The target was deoxyuridine 5'-triphosphate nucleotidohydrolase (dUTPase): MKVKIINRSDFELPKYETSQSAGVDLKANIKEPIHLESLERCLVKTGLFIELPFGVEAQVRPRSGLALKKGITVLNSPGTIDADYRGEIGVILVNLSKETFTINSGDRIAQLVLAQHEQAEWQEEDTLTETQRGEGGFGSTGQ

The starting binder was a nanobody, numbered here sequentially like the target: QVQLQESGGGLVQAGGSLRLSCAASGNIDLLYIMGWYRQAPGKEREFVAAINLEGLAAYADSVKGRFTISRDNAKNTVYLQMNSLKPEDTAVYYCASLTIDYWGQGTQVTVSS

Folding the sequences together gives this model.
Amino acid sequence: MKVKIINRSDFELPKYETSQSAGVDLKANIKEPIHLESLERCLVKTGLFIELPFGVEAQVRPRSGLALKKGITVLNSPGTIDADYRGEIGVILVNLSKETFTINSGDRIAQLVLAQHEQAEWQEEDTLTETQRGEGGFGSTGQ
Amino acid sequence: QVQLQESGGGLVQAGGSLRLSCAASGNIDLLYIMGWYRQAPGKEREFVAAINLEGLAAYADSVKGRFTISRDNAKNTVYLQMNSLKPEDTAVYYCASLTIDYWGQGTQVTVSS
């Protein structure tokens, strides 16, 4: 899909690594290195601003390799970028390791993933179609 | 393939305690960093606590000293012990894998004055 972007960073626009990639890497756009101590958190700016189509949100997600290998994860809530948000994309990082982690400008610190969302049009019913799971299919994600 | 199921929410008087549980299933590499978030009506979702596989934990300033995150790796379960509860703690509490940004459906906590 087409997404308007303003790039005030020192880096090229993010790109998908393959045609099947779900997200793009976000890079830190900072003046000086950040030394993130154990249990510290920081807001890291990206220099990027986006305008999403209606019904689309962008999510800032951790890079799983960074989380697993370095104990660095992203604290941003899911759906941190709505279609009406025009502010700079920021990444809140926390260090859940015992070692200091250094963030340099241009480091790949998170992923940005686009997601479509829907609004329900309720059709009120007295009964629902039965399934093998029935009422026993309620998990953390529901049906 | 990660599944997260929260439990332990409910109604409690101010000053009381609750313990939330998050039963997780999936590859342990996808559950390396686990956490709790909360969302009060009309507010943005906010960070509460996170814990890595080795037990190192971080907390939001608003809950330090009152809440304790822990995990039982043999059961793949993460806990949030909430003490000295305040009406401001009223929210839906979500369990999450912060390794892969995967979220449970949440459990309601209501603290009455």

The site combined a short helical stretch of the target (Ser64, Ala67, Leu68) with strands and loops bearing Leu39, Arg61, Thr73, Leu75 and Leu96. The binder's CDR1 lay against the helix, CDR2 against target Leu39 and Leu96, and CDR3 against target Arg61 and Thr73, while its framework met target Leu75 and Pro78. All structures and binding effects described here were inferred by computation, not observed.

## Mutant 1: positions 52, 56 and 98

Asn52 to Arg, Leu56 to Val and Leu98 to Pro, placed in the starting binder, shifted predicted binding very unfavorably. Asn52 had hydrogen-bonded to the backbone of target Leu96, Leu56 had packed beside it, and Leu98 had made a backbone hydrogen bond to target Thr73. The mutant had no reliable pose. Proline lacks a backbone NH, but any of the three replacements could have been responsible.

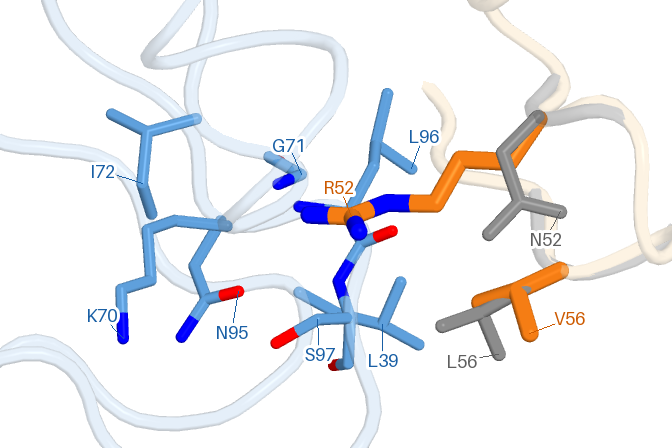
Leu56 to Val and Asn52 to Arg overlaid on the earlier pose near target Leu39, Leu96 and Ser97, with old side chains gray, new ones orange and target residues blue. Dashes in these pictures mark polar contacts in a single prediction; the description keeps to bonds found in a majority of the models.

## Mutant 2: position 53

In silico, Leu53 to Trp left affinity about the same. Neither side chain made steady contact with the target from this CDR2 position, which probably explains why the extra bulk mattered little. The starting binder remained the working design.

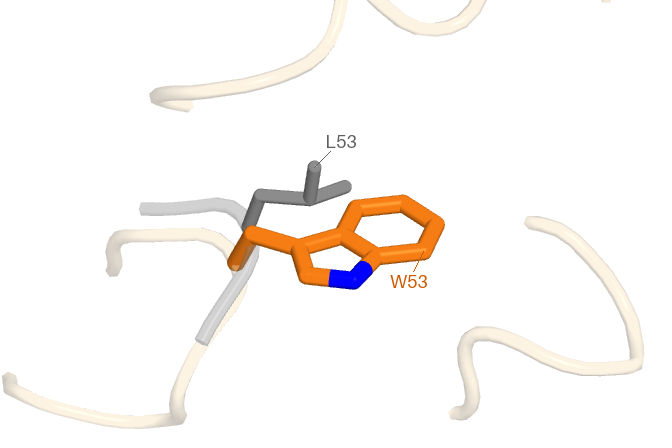
Leu53 to Trp, with no target residue near enough to draw.

## Mutant 3: position 32

The prediction for Tyr32 to Pro was much weaker binding. The tyrosine had rested on Leu68 of the target helix, and the mutant could not be placed with confidence. Proline removes the aromatic surface and restricts the backbone, and either effect might have unsettled CDR1.

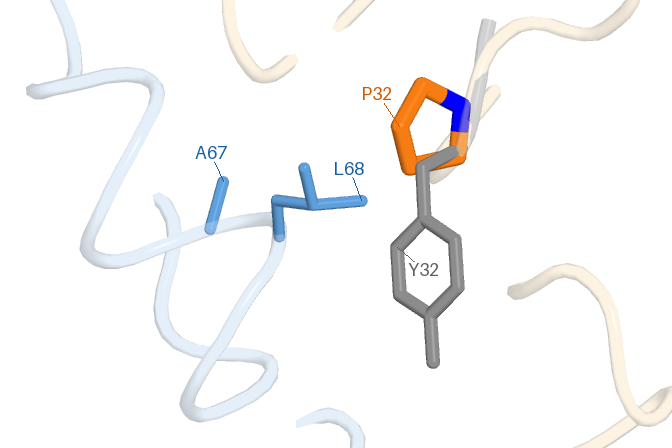
Tyr32 to Pro overlaid on the earlier pose near target Ala67 and Leu68.

## Mutant 4: position 33

Ile33 to Val was flagged for a possible large loss of affinity. This CDR1 isoleucine had packed against target Ala67, Gly71, Thr73 and Leu96, and no dependable pose remained with valine. Since valine is only one carbon smaller, the result suggested a closely fitted hydrophobic contact.

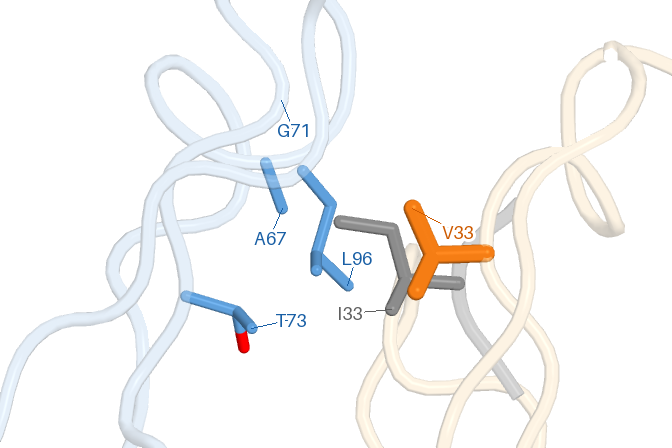
Ile33 to Val among target Ala67, Gly71, Thr73 and Leu96.

## Mutant 5: position 29

Following Asp29 to Met, the target was expected to be bound less well. The aspartate had lain against target Leu68, where a hydrophobic side chain might seem more suitable, yet the mutant's placement became uncertain. The contacts did not explain the loss.

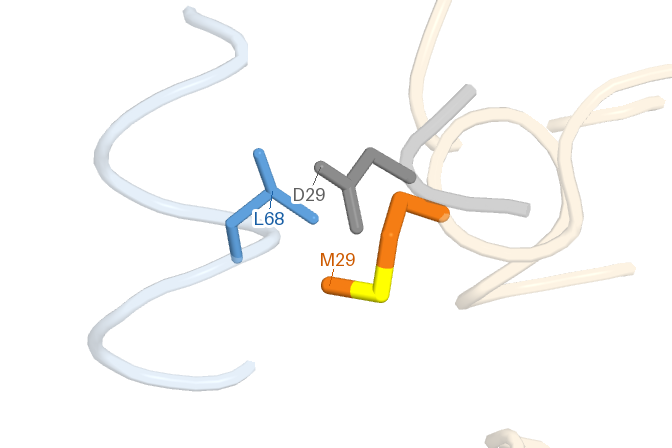
Asp29 to Met beside target Leu68.

## Mutant 6: positions 56, 99 and 102

Leu56 to Ile, Thr99 to Asp and Tyr102 to Leu together moved predicted binding sharply downward. Leu56 had packed on target Leu39, Leu96 and Ser97, Thr99 had grazed target Pro62, Ser64 and Ala67, and Tyr102 had no steady partner. No credible pose emerged. Altered branching at 56 or a new charge at 99 may have fitted poorly.

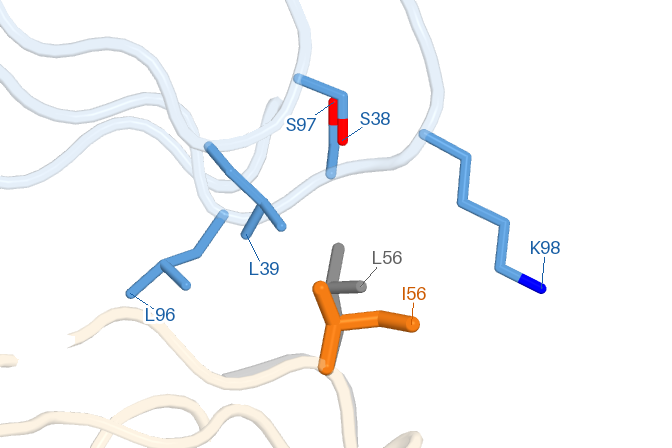
Leu56 to Ile overlaid on the earlier pose near target Leu39, Leu96 and Ser97.

## Mutant 7: positions 28, 31 and 101

By calculation, Ile28 to Lys, Leu31 to Phe and Asp101 to Tyr raised affinity greatly, and this mutant became the working design. Positions 28 and 31 made no steady contact before or after. In CDR3, Asp101 had formed a salt bridge with target Arg61. Tyr101 gave that up but kept the packing on Arg61 and Pro62 and also reached target Gln59. Aromatic rings lie well against arginine, making this a plausible source of the gain, though it was not tested alone.

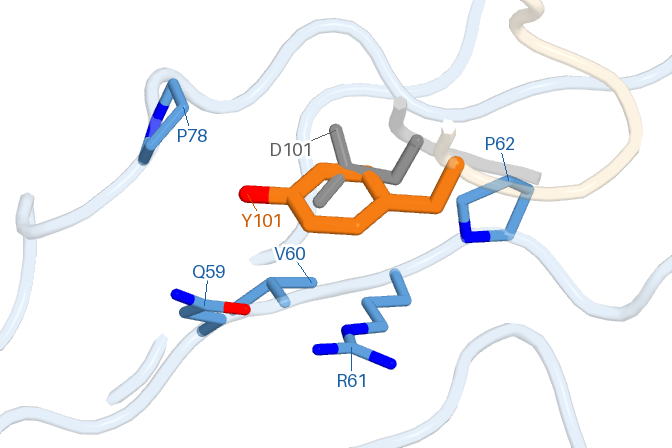
Asp101 to Tyr beside target Gln59, Arg61 and Pro62.

## Mutant 8: positions 56, 98 and 101

The modelling suggested that Leu56 to Phe, Leu98 to Met and Tyr101 to Trp weakened binding severely. The original residues had gripped the target around Leu96, Thr73 and Arg61, respectively, and the mutant found no settled pose. All three replacements preserved hydrophobic character, so shape may have been the difficulty.

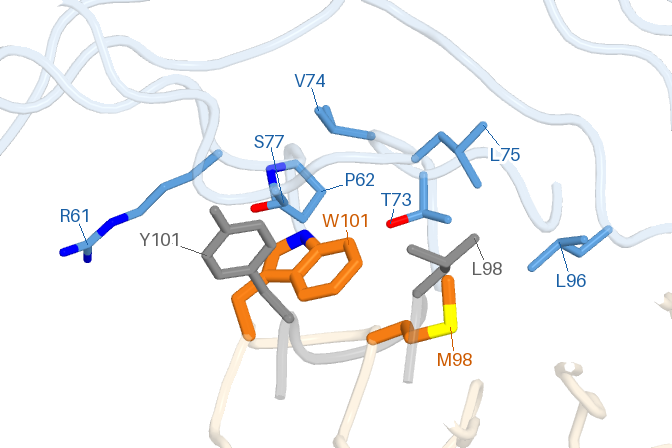
Tyr101 to Trp and Leu98 to Met near target Arg61, Pro62 and Thr73.

## Mutant 9: position 58

Ala58 to Val registered as a possible gain in affinity and was carried into the working design. This CDR2 alanine had only brushed target Leu39, Arg41, Val94 and Leu96, whereas valine packed against the three hydrophobic members of that group. Its added methyl groups probably filled spare room on the patch.

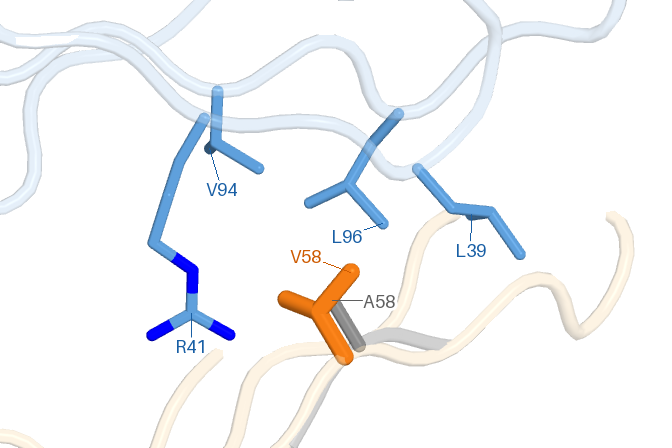
Ala58 to Val among target Leu39, Arg41, Val94 and Leu96.

## Mutant 10: positions 56, 57 and 98

After Leu56 to Arg, Ala57 to Leu and Leu98 to Lys, predicted binding was far poorer. Leu56 had lain on target Leu96, Ser97 and Lys98, Ala57 had skimmed target Leu39 and Leu96, and Leu98 had held target Thr73. The pose became unreliable, perhaps because positive charges had displaced packing leucines, one of them beside a target lysine.

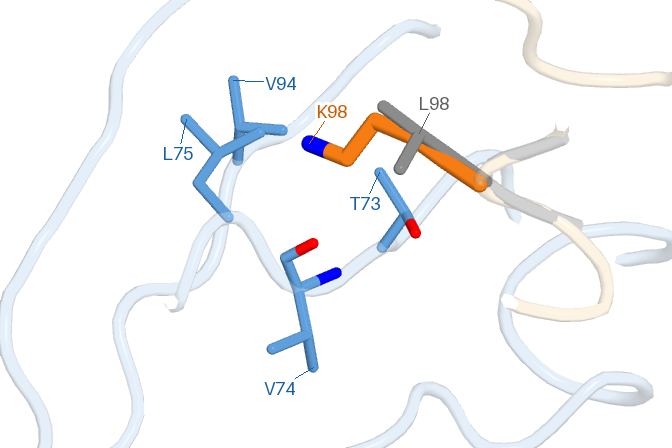
Binder Leu98 to Lys overlaid on the earlier pose near target Thr73, Val74 and Leu75.

## Mutant 11: positions 29, 33 and 98

Asp29 to Asn, Ile33 to Lys and Leu98 to Ile, placed in the working design, turned predicted binding strongly for the worse. Their former contacts, around target Leu68 and Thr73, could not be traced in any trustworthy pose. A charge in the close-fitting site of Ile33 was a likely cause, although the other replacements may have contributed.

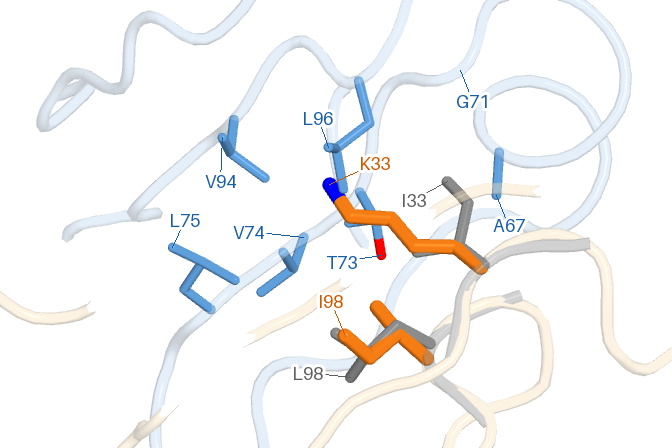
Ile33 to Lys and Leu98 to Ile overlaid on the earlier pose near target Ala67, Thr73 and Leu96.

## Mutant 12: positions 30, 53 and 59

In silico, Leu30 to Glu, Leu53 to Trp and Tyr59 to Glu raised affinity, and all three entered the working design. Positions 30 and 53 remained without steady partners. Tyr59 had made a backbone hydrogen bond to target Arg41, which Glu59 touched only lightly, and Val58 lost its packing on target Val94. The contacts thus did not explain the gain, though attraction between the glutamate and the arginine was conceivable.

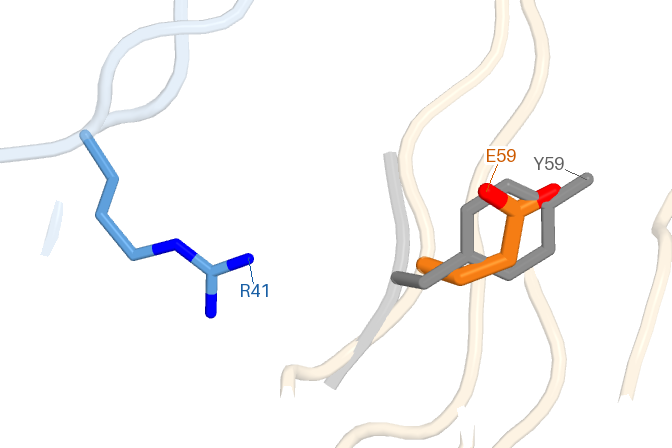
Binder Tyr59 to Glu beside target Arg41.

## Mutant 13: positions 58, 98 and 100

The prediction was that Val58 to Tyr, Leu98 to Asn and Ile100 to Val weakened binding markedly. Val58 had by then been resting lightly near target Leu39 and Leu96, Leu98 packing on target Thr73, and Ile100 grazing target Ser64. No convincing pose was found. Tyrosine may have been too large for its space, or asparagine too polar.

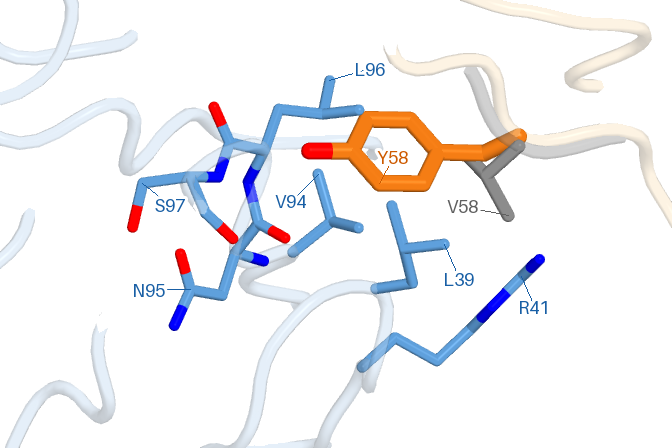
Val58 to Tyr overlaid on the earlier pose near target Leu39, Arg41, Val94 and Leu96.

## Mutant 14: positions 50, 51 and 58

Ala50 to Tyr, Ile51 to Leu and Val58 to Leu were flagged for a possible steep drop in affinity. All three CDR2 residues had been in light contact with target Leu96, and the mutant's position was left in doubt. Enlarging two of them at once may have crowded that leucine.

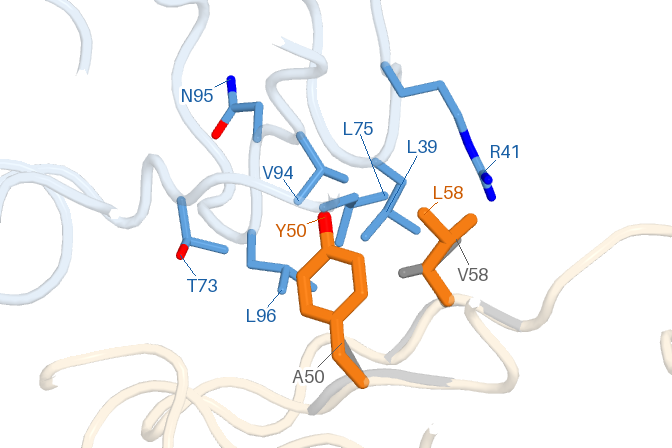
Val58 to Leu and Ala50 to Tyr overlaid on the earlier pose near target Leu75, Val94 and Leu96.

## Mutant 15: position 101

Following Tyr101 to Phe, the target was expected to be held less tightly. Phenylalanine packed on the same target residues, Gln59, Arg61 and Pro62. The missing hydroxyl therefore seemed to matter, perhaps by suiting these partly polar surroundings, although no hydrogen bond had been identified for it.

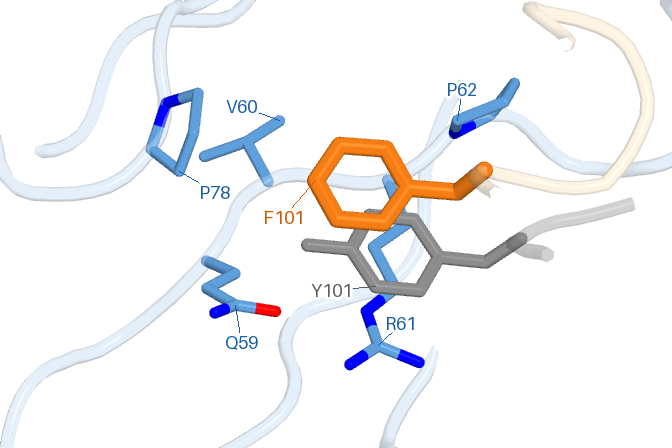
Tyr101 to Phe beside target Gln59, Arg61 and Pro62.

## Mutant 16: positions 29, 59 and 100

Asp29 to Leu, Glu59 to Met and Ile100 to Trp shifted computed binding heavily downward. Asp29 had packed on target Leu68, while Glu59 and Ile100 had only brushed target Arg41 and Ser64. The mutant yielded no firm pose. The hydrophobic residue at 29 recalled mutant 5, but the lost charge at 59 and the bulk at 100 were also suspects.

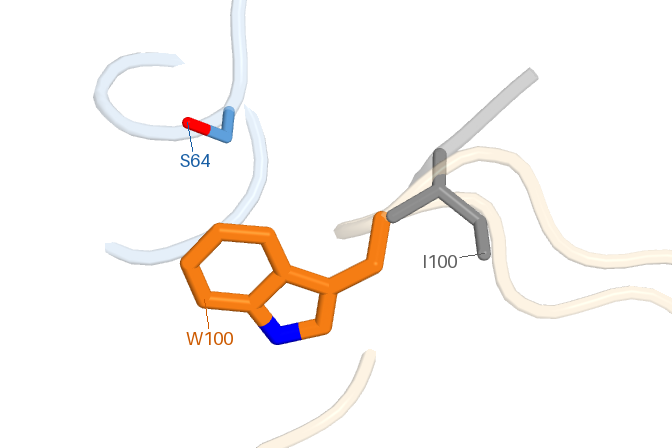
Ile100 to Trp beside target Ser64.

## Mutant 17: positions 32, 50 and 101

By calculation, Tyr32 to Trp, Ala50 to Met and Tyr101 to Thr lowered affinity greatly. Trp32 still packed on target Leu68, and Met50 reached target Thr73, Leu75, Val94 and Leu96, well beyond the alanine. Thr101, however, kept only target Arg61, and binder Arg45 lost its packing on target Pro78. The new contacts apparently could not offset these losses, or themselves strained the fit.

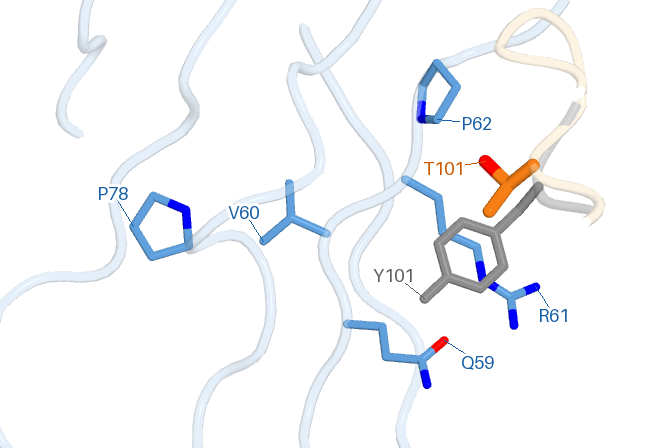
Tyr101 to Thr near target Gln59, Arg61 and Pro62.

## Mutant 18: position 56

The modelling suggested that Leu56 to Phe weakened binding. Leucine had packed on target Leu39, Leu96 and Ser97; the ring kept Leu39 and Ser97 but traded Leu96 for target Lys98. A flat ring probably fitted the hydrophobic patch less well than the branched chain.

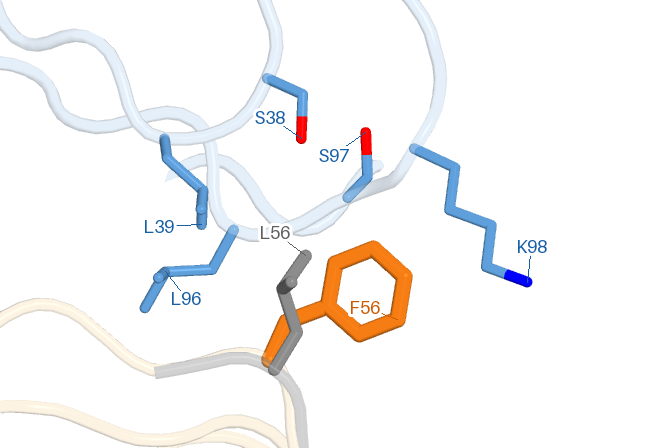
Leu56 to Phe among target Leu39, Leu96, Ser97 and Lys98.

## What the predictions favored

The best design was mutant 12, predicted to bind far better than the start, with a confidently modelled interface. It carried Lys28, Glu30, Phe31, Trp53, Val58, Glu59 and Tyr101.

Its sequence was: QVQLQESGGGLVQAGGSLRLSCAASGNKDEFYIMGWYRQAPGKEREFVAAINWEGLAVEADSVKGRFTISRDNAKNTVYLQMNSLKPEDTAVYYCASLTIYYWGQGTQVTVSS

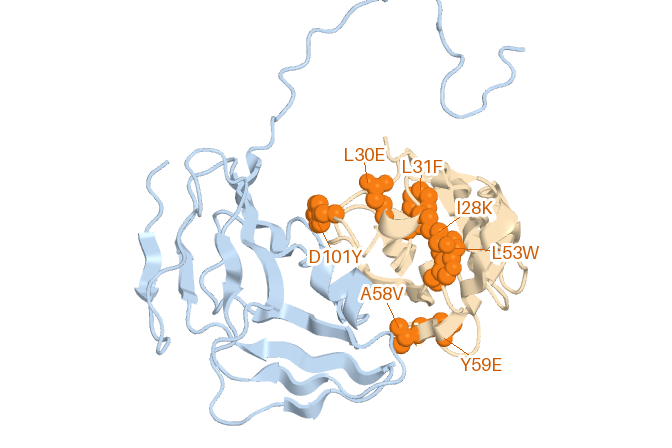
The final complex, with the target pale blue, the binder pale orange and side chains that differ from the start as orange spheres.

The predictions favored closely fitted aliphatic side chains around target Leu96: isoleucine at binder position 33, leucine at 56 and valine at 58. Against target Gln59, Arg61 and Pro62 they favored tyrosine at 101, hydroxyl included, and against target Leu68 they favored keeping Asp29 and an aromatic residue at 32.

Binder Asn52 and Leu98 supplied hydrogen bonds to target Leu96 and Thr73. Every mutant that altered either was predicted to bind far worse, though each carried other replacements too. The framework completed the interface, with Tyr37 and Phe47 at target Leu75, Arg45 and Trp103 around target Ser77 and Pro78, and Glu44 at target Thr80.

The clearest things to avoid, on these predictions, were proline at 32, a shorter side chain at 33, methionine at 29 and phenylalanine at 56 or 101. Combinations that added positive charge or much bulk at the packed positions also fared poorly, whereas positions 28, 30, 31 and 53, which made no steady target contact, accepted charged or larger residues.